Engineer: The target is a carrier domain-containing protein from Streptomyces: MEAQEEIERWVLSVCEKIGLRAADVNADFFEAGGNSLAAMKIISQAEETFGEDALPPDDLFSRSTVREIAACILANSGRAPVTSES

The starting antibody Fv is: VH: QVQLVQSGAEVKKPGASVKVSCRASGYTSTRYGISWVRQAPGQGLEWMGWISLYNGNTDYSQKLQGRVTMTTDTSTNTVYMELRTLQSDDTAVYYCARFIIFFDDIPFFYMSGVWGQGTTVTVSS VL: DVVMTQSPLSLPVTLGQPASISCRSSQSLVHLDGKNRLNWFQQGPGQSPRRLIYKASLRSSGVPDRFSGSGSGTDFTLKISRVEAEDVGVYYCMQDVQLPFTFGGGTKVEIK

Modelled complex:
């Protein structure tokens, strides 16, 4: 299983948990209903799972599809996840 | 990597003002702000206030309201903290520290691990 | 203002042994994002504070895994699993859930 695809599924899972309408990896976080609070939640979850600065706010704002978020997290992951997802 | 470099030590007399600078380098995203924290000799840490690099908004601690002003110079990516009407109990090391801002209409922020080296301000007669 | 209370104020430790520092807040540190906004800093003599832990349990980059944070709501703990000589200094907890941000009074960790 590719690391990119694994992170994409993780992003979709987080979106669902926070109540966003993200149907697939082409979904845009903000078009799906993301706001400042949702952004804060996904950034915090990303740091918990993938480490500090895994999903910088500037990158989320400018590259906000599920695929792009997952690519950002993959590129910024400097260590194995230290916590598990639900 | 982001670095915060502060101006040098200052010696002041009571009643004077001091203006400390903090220049960010290495990363210039506008989604950050600068907090100021001070530490009197042998004492703990005291938060003074913050300024957004995104829009220049400020909040100051109630204790210092009216005596502190924070400003930015976006051309040099520098934040200034000015403390007026200095008294001897303002003697401290003054730190700038980065905090993160998510959006400008609903600012969610927290302190990052990026701190300046500190600026010693001594207020003596 | 949120009052942050640390204990103990002084903590003599033996190299290689565990150490634990407590921090209690006067009100809940749970933020709108569901995270506890509690930070732990270490400050060596003449040094800037260095953040060890943020959001109660996340390690800052470059912080050894012998440091861990736990707790929620109003009660928080910093643990050092095996104390090393470089771990001496003053440890501060700090809340960034609401303004003004406030720090605990500090815990001085020293080798006995």
């Amino acid at each position: 299983m590719e690391a990119q695809e694994e992170i994409e599924r993780w992003v979709l899972s987080v979106c669902e948990k926070i109540g966003l309408r993200a149907a697939d990896v082409n979904a845009d976080f903000f078009e799906a209903g993301g706001n400042s609070l949702a952004a804060m939640k996904i950034i915090s979850q990303a740091e918990e799972t993938f480490g500090e600065d895994a999903l910088p706010p500037d990158d989320l704002f400018s590259r906000s599809t599920v695929r792009e978020i997952a690519a950002c997290i993959l590129a910024n992951s400097g260590r194995a996840p230290v916590t598990s997802e639900s | 990597q982001v670095q915060l470099v502060q101006s040098g030590a200052e010696v002041k007399k009571p009643g004077a003002s001091v203006k400390v600078s903090c220049r960010a380098s290495g990363y210039t995203s506008t989604r950050y702000g600068i907090s100021w924290v001070r530490q009197a000799p042998g004492q703990g840490l005291e938060w003074m206030g913050w300024i957004s690099l995104y829009n220049g908004n400020t909040d100051y601690s109630q204790k210092l309201q009216g005596r502190v002003t924070m400003t930015t110079d976006t051309s040099t990516n520098t934040v200034y903290m000015e403390l007026r009407t200095l008294q001897s109990d303002d003697t401290a090391v003054y730190y700038c520290a980065r905090f993160i801002i998510f959006f400008d209409d609903i600012p969610f922020f927290y302190m990052s691990g990026v701190w300046g080296q500190g600026t010693t301000v001594t207020v003596s007669s | 203002d949120v009052v942050m209370t640390q204990s103990p104020l002084s903590l003599p430790v033996t190299l290689g042994q565990p150490a634990s520092i407590s921090c209690r807040s006067s009100q809940s540190l749970v933020h709108l994002d569901g995270k506890n906004r509690l930070n732990w800093f270490q400050q060596g003599p003449g040094q800037s504070p260095r953040r060890l832990i943020y959001k109660a349990s996340l390690r800052s980059s470059g912080v050894p895994d012998r440091f861990s944070g736990s707790g929620s709501g109003t009660d928080f703990t910093l643990k050092i699993s095996r104390v090393e000589a470089e771990d001496v200094g003053v440890y501060y907890c700090m809340q960034d859930v609401q303004l003004p941000f406030t720090f605990g009074g500090g815990t001085k960790v020293e080798i006995k």

Where does it sit?

Analyst: On a mostly helical surface, with hydrophobic L37, M40, I43, P57 and F61, polar S36 and S44, and acidic E47, E48, E52 and D58. Target residues have no prefix, while H: and L: mark the binder's heavy and light chains, each numbered sequentially. Every structure and binding effect here comes from computation, with nothing measured.

Engineer: In CDR-H3, H:F103 packs against S36 and F61, while H:F109 has no steady contact. Would H:F103Y+H:F109W bind less well than the starting design?

Analyst: Yes, less well by prediction. The variant has no reliable pose. Both side chains grow, so crowding is possible, but neither can be singled out.

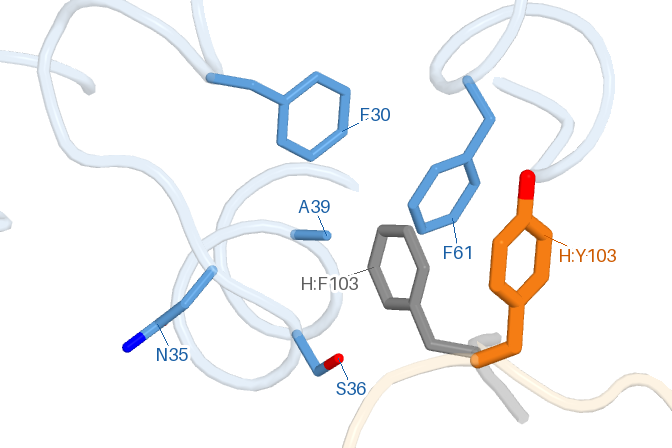
H:F103Y near S36 and F61, with the old side chain gray, the new one orange and target residues blue. In every panel, a dashed line is a polar contact in that particular model; the description keeps to bonds found in a majority of the models.

Engineer: H:R31 in CDR-H1 rests on F61. Does H:R31N strengthen or weaken the complex?

Analyst: It weakens the modelled complex, leaving the pose uncertain. Asparagine may be too short to cover F61.

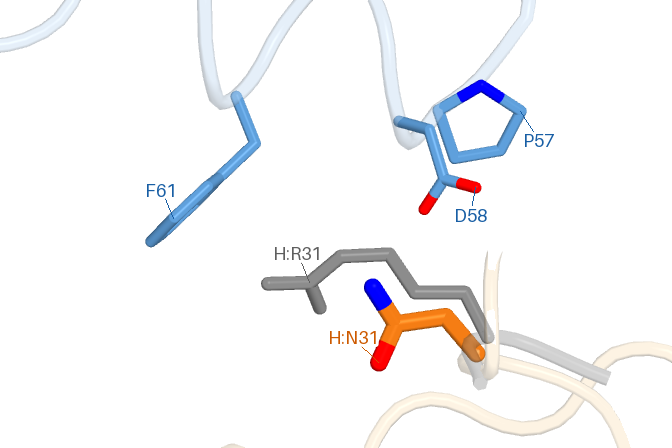
H:R31N overlaid on the earlier pose, near P57, D58 and F61.

Engineer: L:R37 in CDR-L1 grazes M40. If L:R37L were built, would it beat the incumbent, our best so far?

Analyst: Probably not; they are predicted to be even, so the incumbent stays. Leucine finds no steady contact, the pose shifts, and H:F108 leaves S36. The arginine apparently contributes little.

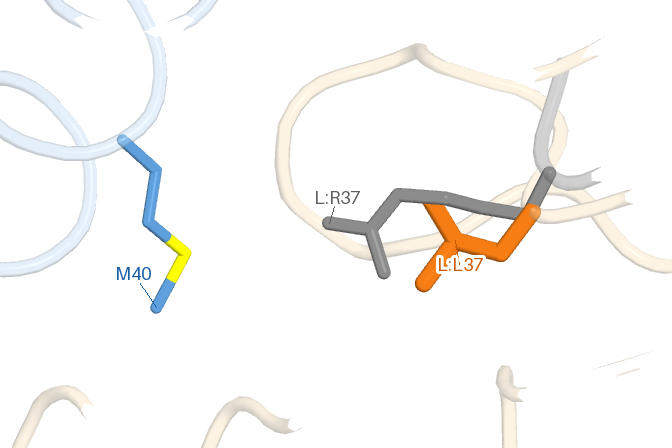
L:R37L beside M40.

Engineer: L:D33, also in CDR-L1, packs against M40 and hydrogen-bonds to S44. Rate L:D33L+L:R37M.

Analyst: Harmful, the prediction says, with no dependable pose. Since L:R37 tolerates leucine, the likelier cause is position L:33, where leucine cannot hydrogen-bond to S44.

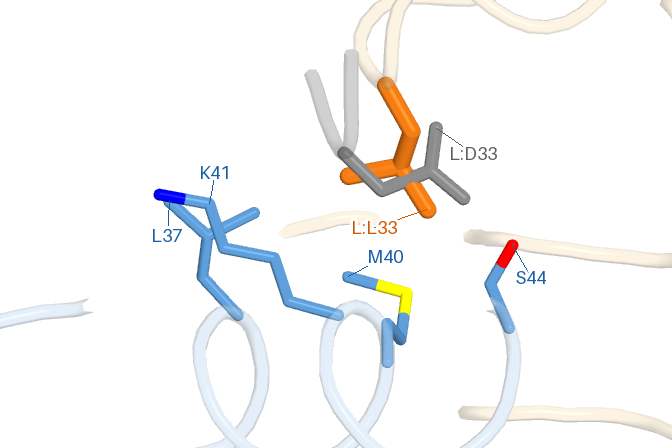
L:D33L near L37, M40, K41 and S44.

Engineer: Back to H:F103, against S36 and F61. Would H:F103L bind less well than the incumbent?

Analyst: Yes, that is the prediction, and no clear pose emerges. Hydrophobicity alone seems insufficient here.

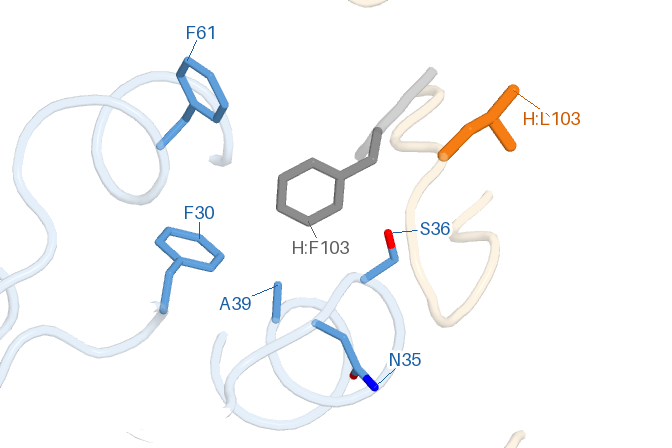
H:F103L overlaid on the earlier pose, near S36, A39 and F61.

Engineer: Its neighbor H:F102 contacts M40, I43 and P57. Does H:F102L+H:F103D strengthen or weaken the complex?

Analyst: It strengthens the predicted complex and becomes the incumbent. H:L102 keeps M40 and P57, while H:D103 packs against S36 and hydrogen-bonds to it. L:S61 also gains packing on E52. A short carboxylate plausibly suits the serine, though the substitutions share the credit.

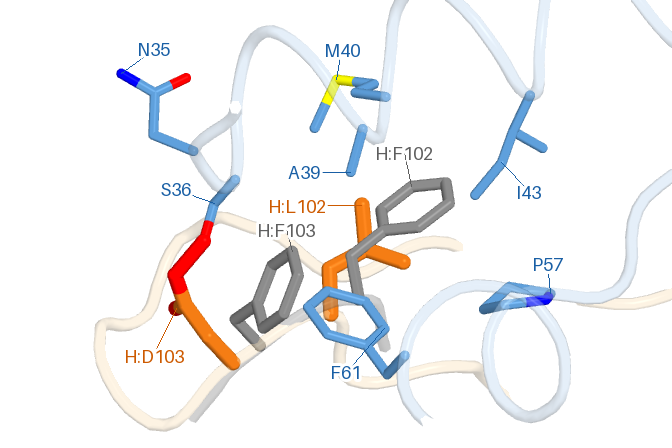
H:F102L+H:F103D among S36, M40, I43, P57 and F61.

Engineer: H:Y27 in CDR-H1 hydrogen-bonds to D58, as H:D103 does to S36. Would H:Y27N+H:D103E, if built, beat the incumbent?

Analyst: Probably not; it is predicted to fall short. In a different pose, H:N27 only brushes S62 and H:E103 has no steady partner. Changing the reach of either side chain may break its hydrogen bond.

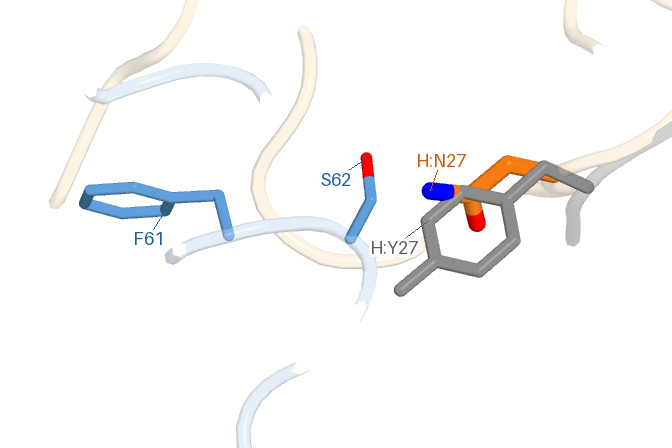
H:Y27N near F61 and S62, with the old binder overlaid on the new pose.

Engineer: Framework residue L:Y54 packs against E47 and hydrogen-bonds to it, and H:D103 still holds S36. Rate H:D103S+L:Y54M.

Analyst: Very harmful by prediction, with no trustworthy pose. Methionine lacks tyrosine's hydroxyl and serine lacks aspartate's charge; either loss could matter.

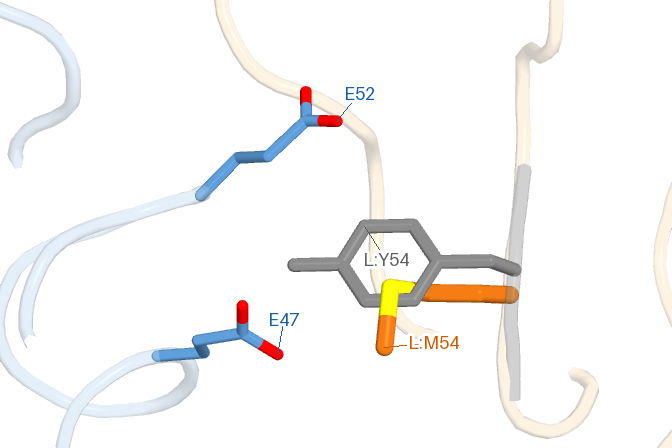
L:Y54M overlaid on the earlier pose, near E47 and E52.

Engineer: H:Y27 bonds to D58, and L:D33 touches M40 and S44. In CDR-L2, L:R59 has no steady contact and L:S60 skims E52. Would H:Y27F+L:D33T+L:R59F+L:S60E bind less well?

Analyst: Yes, far less well in the prediction, and the pose is unresolved. The bonds to D58 and S44 are at risk, and a new glutamate near E52 could be repelled, but these causes cannot be separated.

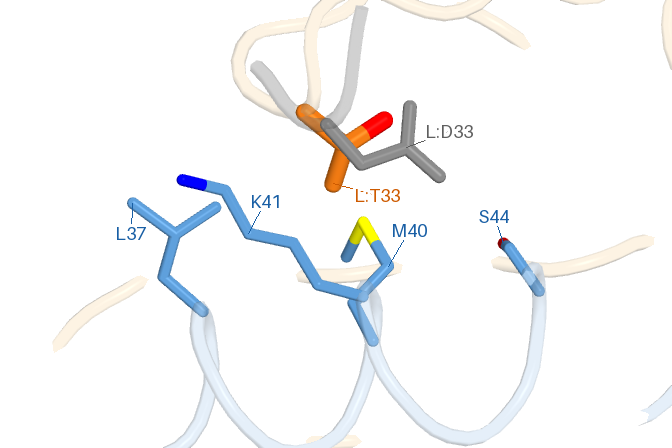
L:D33T overlaid on the earlier pose, near M40, K41 and S44.

Engineer: L:L32 in CDR-L1 hardly reaches L37, while L:Y54 engages E47. Does L:L32G+L:Y54K strengthen or weaken the complex?

Analyst: It greatly weakens the modelled complex, which has no settled pose. A positive charge near the glutamates does not rescue this pair. The tyrosine ring may be missed, or glycine may loosen the loop.

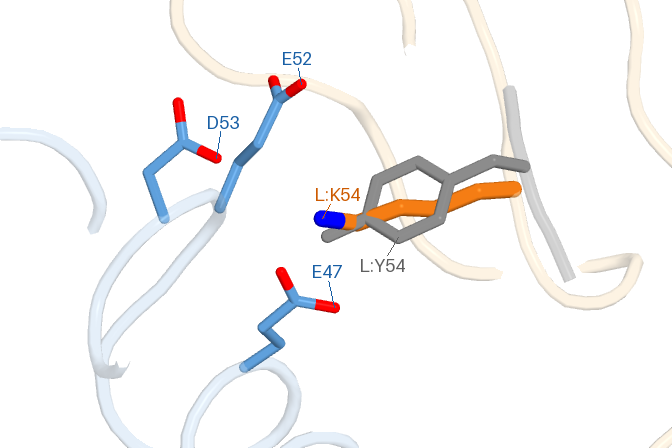
L:Y54K overlaid on the earlier pose, near E47, E52 and D53.

Engineer: H:Y27 still bonds to D58, and H:I106 in CDR-H3 now has no steady contact. Would H:Y27R+H:I106Y beat the incumbent?

Analyst: Most likely, yes; it is predicted to bind better and takes over. Neither new residue holds a steady contact. L:S61 trades packing on E52 for a hydrogen bond, and L:Y54 loses its packing on E47. The contacts do not explain the gain, though arginine may suit the acidic D58 and D59.

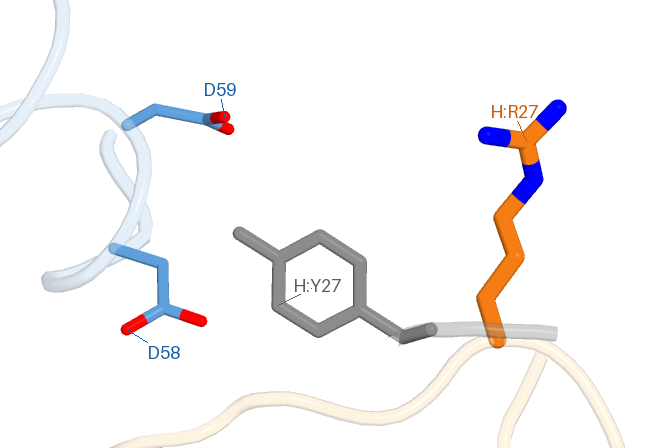
H:Y27R near D58 and D59.

Engineer: H:R31 now packs against P57 and F61 and forms a salt bridge with D58. L:R37 grazes M40, while H:D104 in CDR-H3 and L:V30 in CDR-L1 have no steady contacts. Rate H:R31Y+H:D104G+L:V30L+L:R37Y.

Analyst: Beneficial by prediction, so this is the new incumbent. H:Y31 lies against P57, D58 and F61. H:G104 brushes S36, L:Y37 brushes M40, and L:L30 has no steady partner. H:Y106 now packs against N35 and L37 and makes a backbone hydrogen bond with S36. Meanwhile H:D103 loses its bond to S36, H:I100 leaves P57 and L:H31 leaves M40. A ring may suit the P57 and F61 patch, and glycine may let CDR-H3 resettle, but neither effect is isolated.

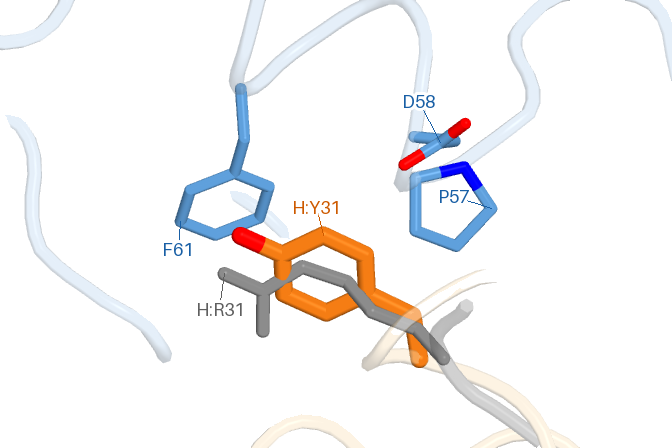
H:R31Y beside P57, D58 and F61.

Engineer: L:Y54 now packs against E47 and E52, still bonding to E47. Would L:Y54W bind less well than the incumbent?

Analyst: Yes, far less well, by prediction. Tryptophan keeps only the packing on E47. H:R98 gains a salt bridge with D53, H:G113 a backbone bond with E52, and L:D33 contact with K41, but H:Y106 leaves N35 and L37, and L:K35 loses its salt bridge with E48. Tyrosine's hydroxyl and size both seem to matter.

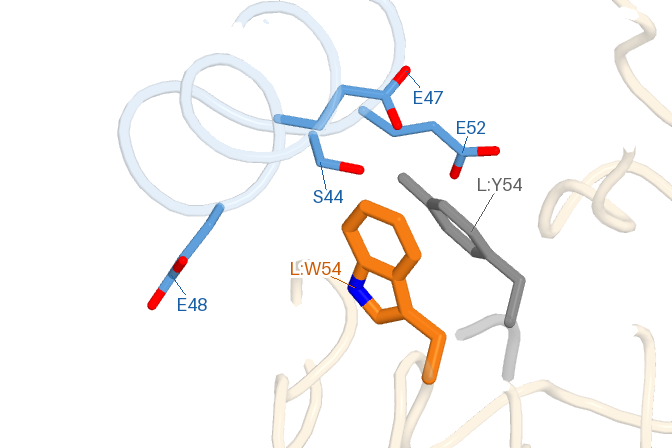
L:Y54W among S44, E47, E48 and E52.

Engineer: H:Y31 covers P57, D58 and F61, and H:L102 touches M40, P57 and F61. Does H:Y31R+H:L102F strengthen or weaken the complex?

Analyst: It weakens the predicted complex. Arginine touches the same residues, and phenylalanine gives up F61 while adding A39 and I43. The contacts offer no clear explanation, although leucine may fit better beside F61.

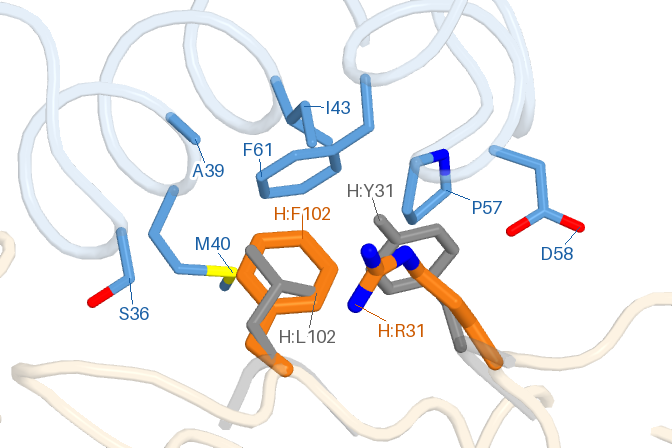
H:Y31R+H:L102F near M40, I43, P57, D58 and F61.

Engineer: H:D105 skims S36, and H:Y106 holds N35, S36 and L37. L:Y54 engages E47 and E52, and L:S61 in CDR-L2 hydrogen-bonds to E52. Would H:D105P+H:Y106R+L:Y54S+L:S61Y beat the incumbent?

Analyst: Probably not; the prediction has it falling short. The pose changes, L:Y61 rests on R63, and the other new residues make no steady contact. Removing anchors on both chains probably lets the binder move.

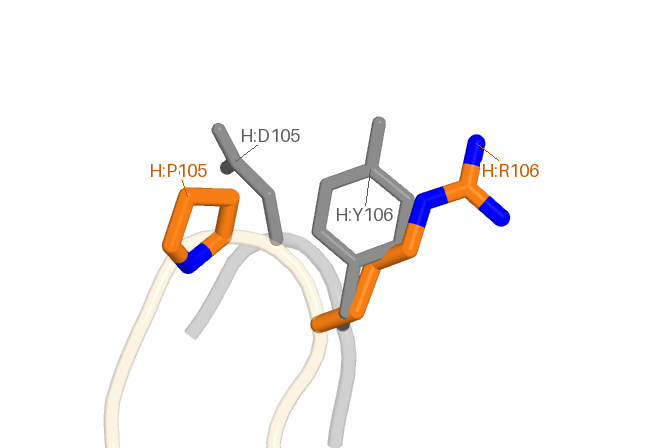
H:D105P+H:Y106R, with the old binder overlaid on the new pose and no target residue close enough to draw.

Engineer: With H:Y31 on P57, D58 and F61, and L:Y54 on E47 and E52, rate H:Y31R+L:Y54M.

Analyst: Very harmful in the prediction, with no reliable pose. Both substitutions also appear in other losing variants, so either lost tyrosine could be responsible.

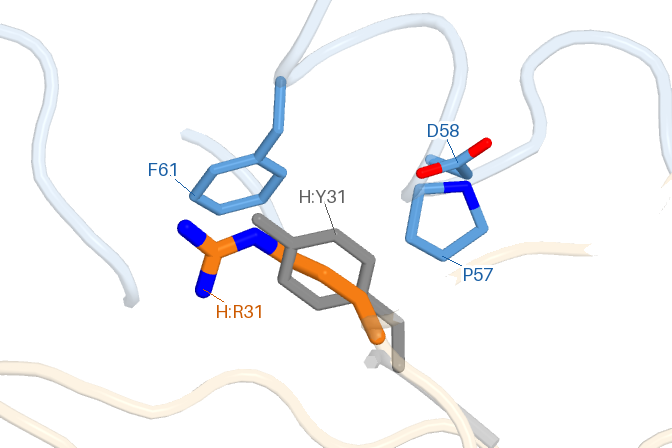
H:Y31R near P57, D58 and F61.

Engineer: L:K35 in CDR-L1 packs against S44 and forms a salt bridge with E48. Would L:K35Y bind less well than the incumbent?

Analyst: No, it is predicted to bind better, and it becomes the incumbent. Tyrosine keeps the S44 packing and hydrogen-bonds to E48, while L:D33 gains packing on M40 and K41. A rigid ring with a polar tip may span this stretch of helix better than flexible lysine.

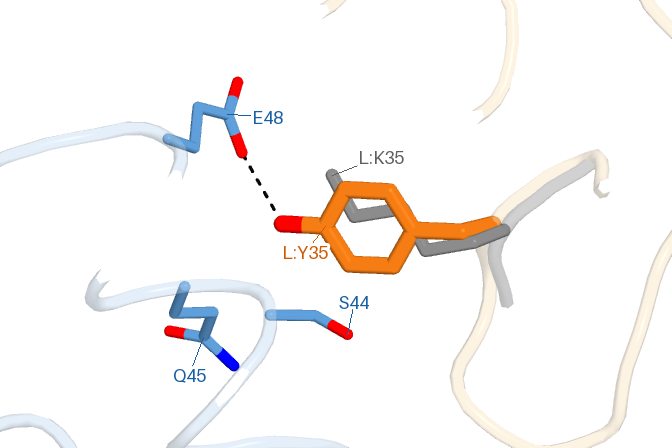
L:K35Y beside S44, Q45 and E48.

Engineer: With L:Y35 on S44 and E48, does L:Y35T strengthen or weaken the complex?

Analyst: It sharply weakens the modelled complex. Threonine only grazes S44, and L:D33 loses its K41 packing and its bond to S44, although L:K55 gains a salt bridge with E47. Reach appears essential: lysine and tyrosine both extend to E48, and threonine does not.

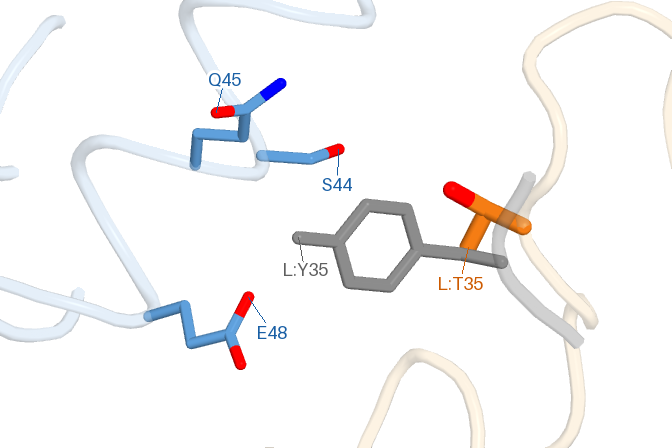
L:Y35T beside S44, Q45 and E48.

Engineer: Which design is best overall?

Analyst: The L:K35Y variant, predicted to bind far better than the start, with a confident interface. It carries H:Y27R+H:R31Y+H:F102L+H:F103D+H:D104G+H:I106Y+L:V30L+L:K35Y+L:R37Y.

Its sequence is: VH: QVQLVQSGAEVKKPGASVKVSCRASGRTSTYYGISWVRQAPGQGLEWMGWISLYNGNTDYSQKLQGRVTMTTDTSTNTVYMELRTLQSDDTAVYYCARFIILDGDYPFFYMSGVWGQGTTVTVSS VL: DVVMTQSPLSLPVTLGQPASISCRSSQSLLHLDGYNYLNWFQQGPGQSPRRLIYKASLRSSGVPDRFSGSGSGTDFTLKISRVEAEDVGVYYCMQDVQLPFTFGGGTKVEIK

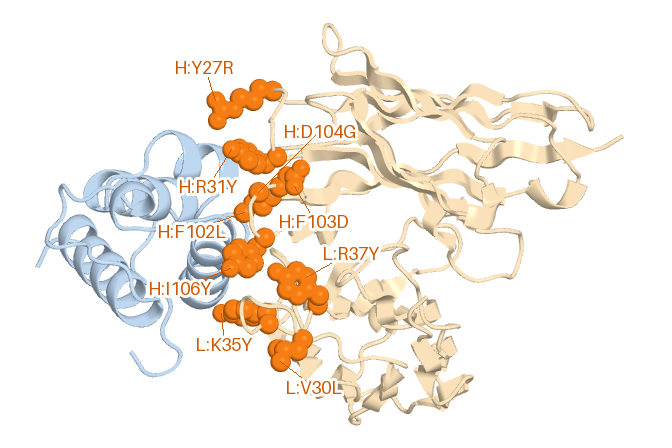
The final complex, with the target pale blue, the binder pale orange and side chains that differ from the start as orange spheres.

Engineer: What does this target want from a binder?

Analyst: The predictions favor heavy-chain rings and hydrophobic side chains over its nonpolar face: H:Y31 and H:L102 on P57 and F61, H:Y106 on N35 and L37, and H:L102, H:F108 and H:Y110 around M40. At the acidic edge, H:S29 hydrogen-bonds to D58, and H:R27 forms a salt bridge with D59 in the final model. The heavy-chain substitutions arrive in groups, so their individual worth is less certain.

On the light chain, the predictions favor polar groups with the right reach: L:D33 and L:K55 for S44, L:Y35 for E48, L:Y54 for E47, and L:R51 and L:S61 for E52. The two tyrosines have the clearest support, each combining packing with a hydrogen bond to glutamate.

They disfavor short side chains at H:31 and L:35, and every variant that replaces L:D33 or L:Y54 fares worse, even when the replacement at L:54 is positively charged or a larger ring.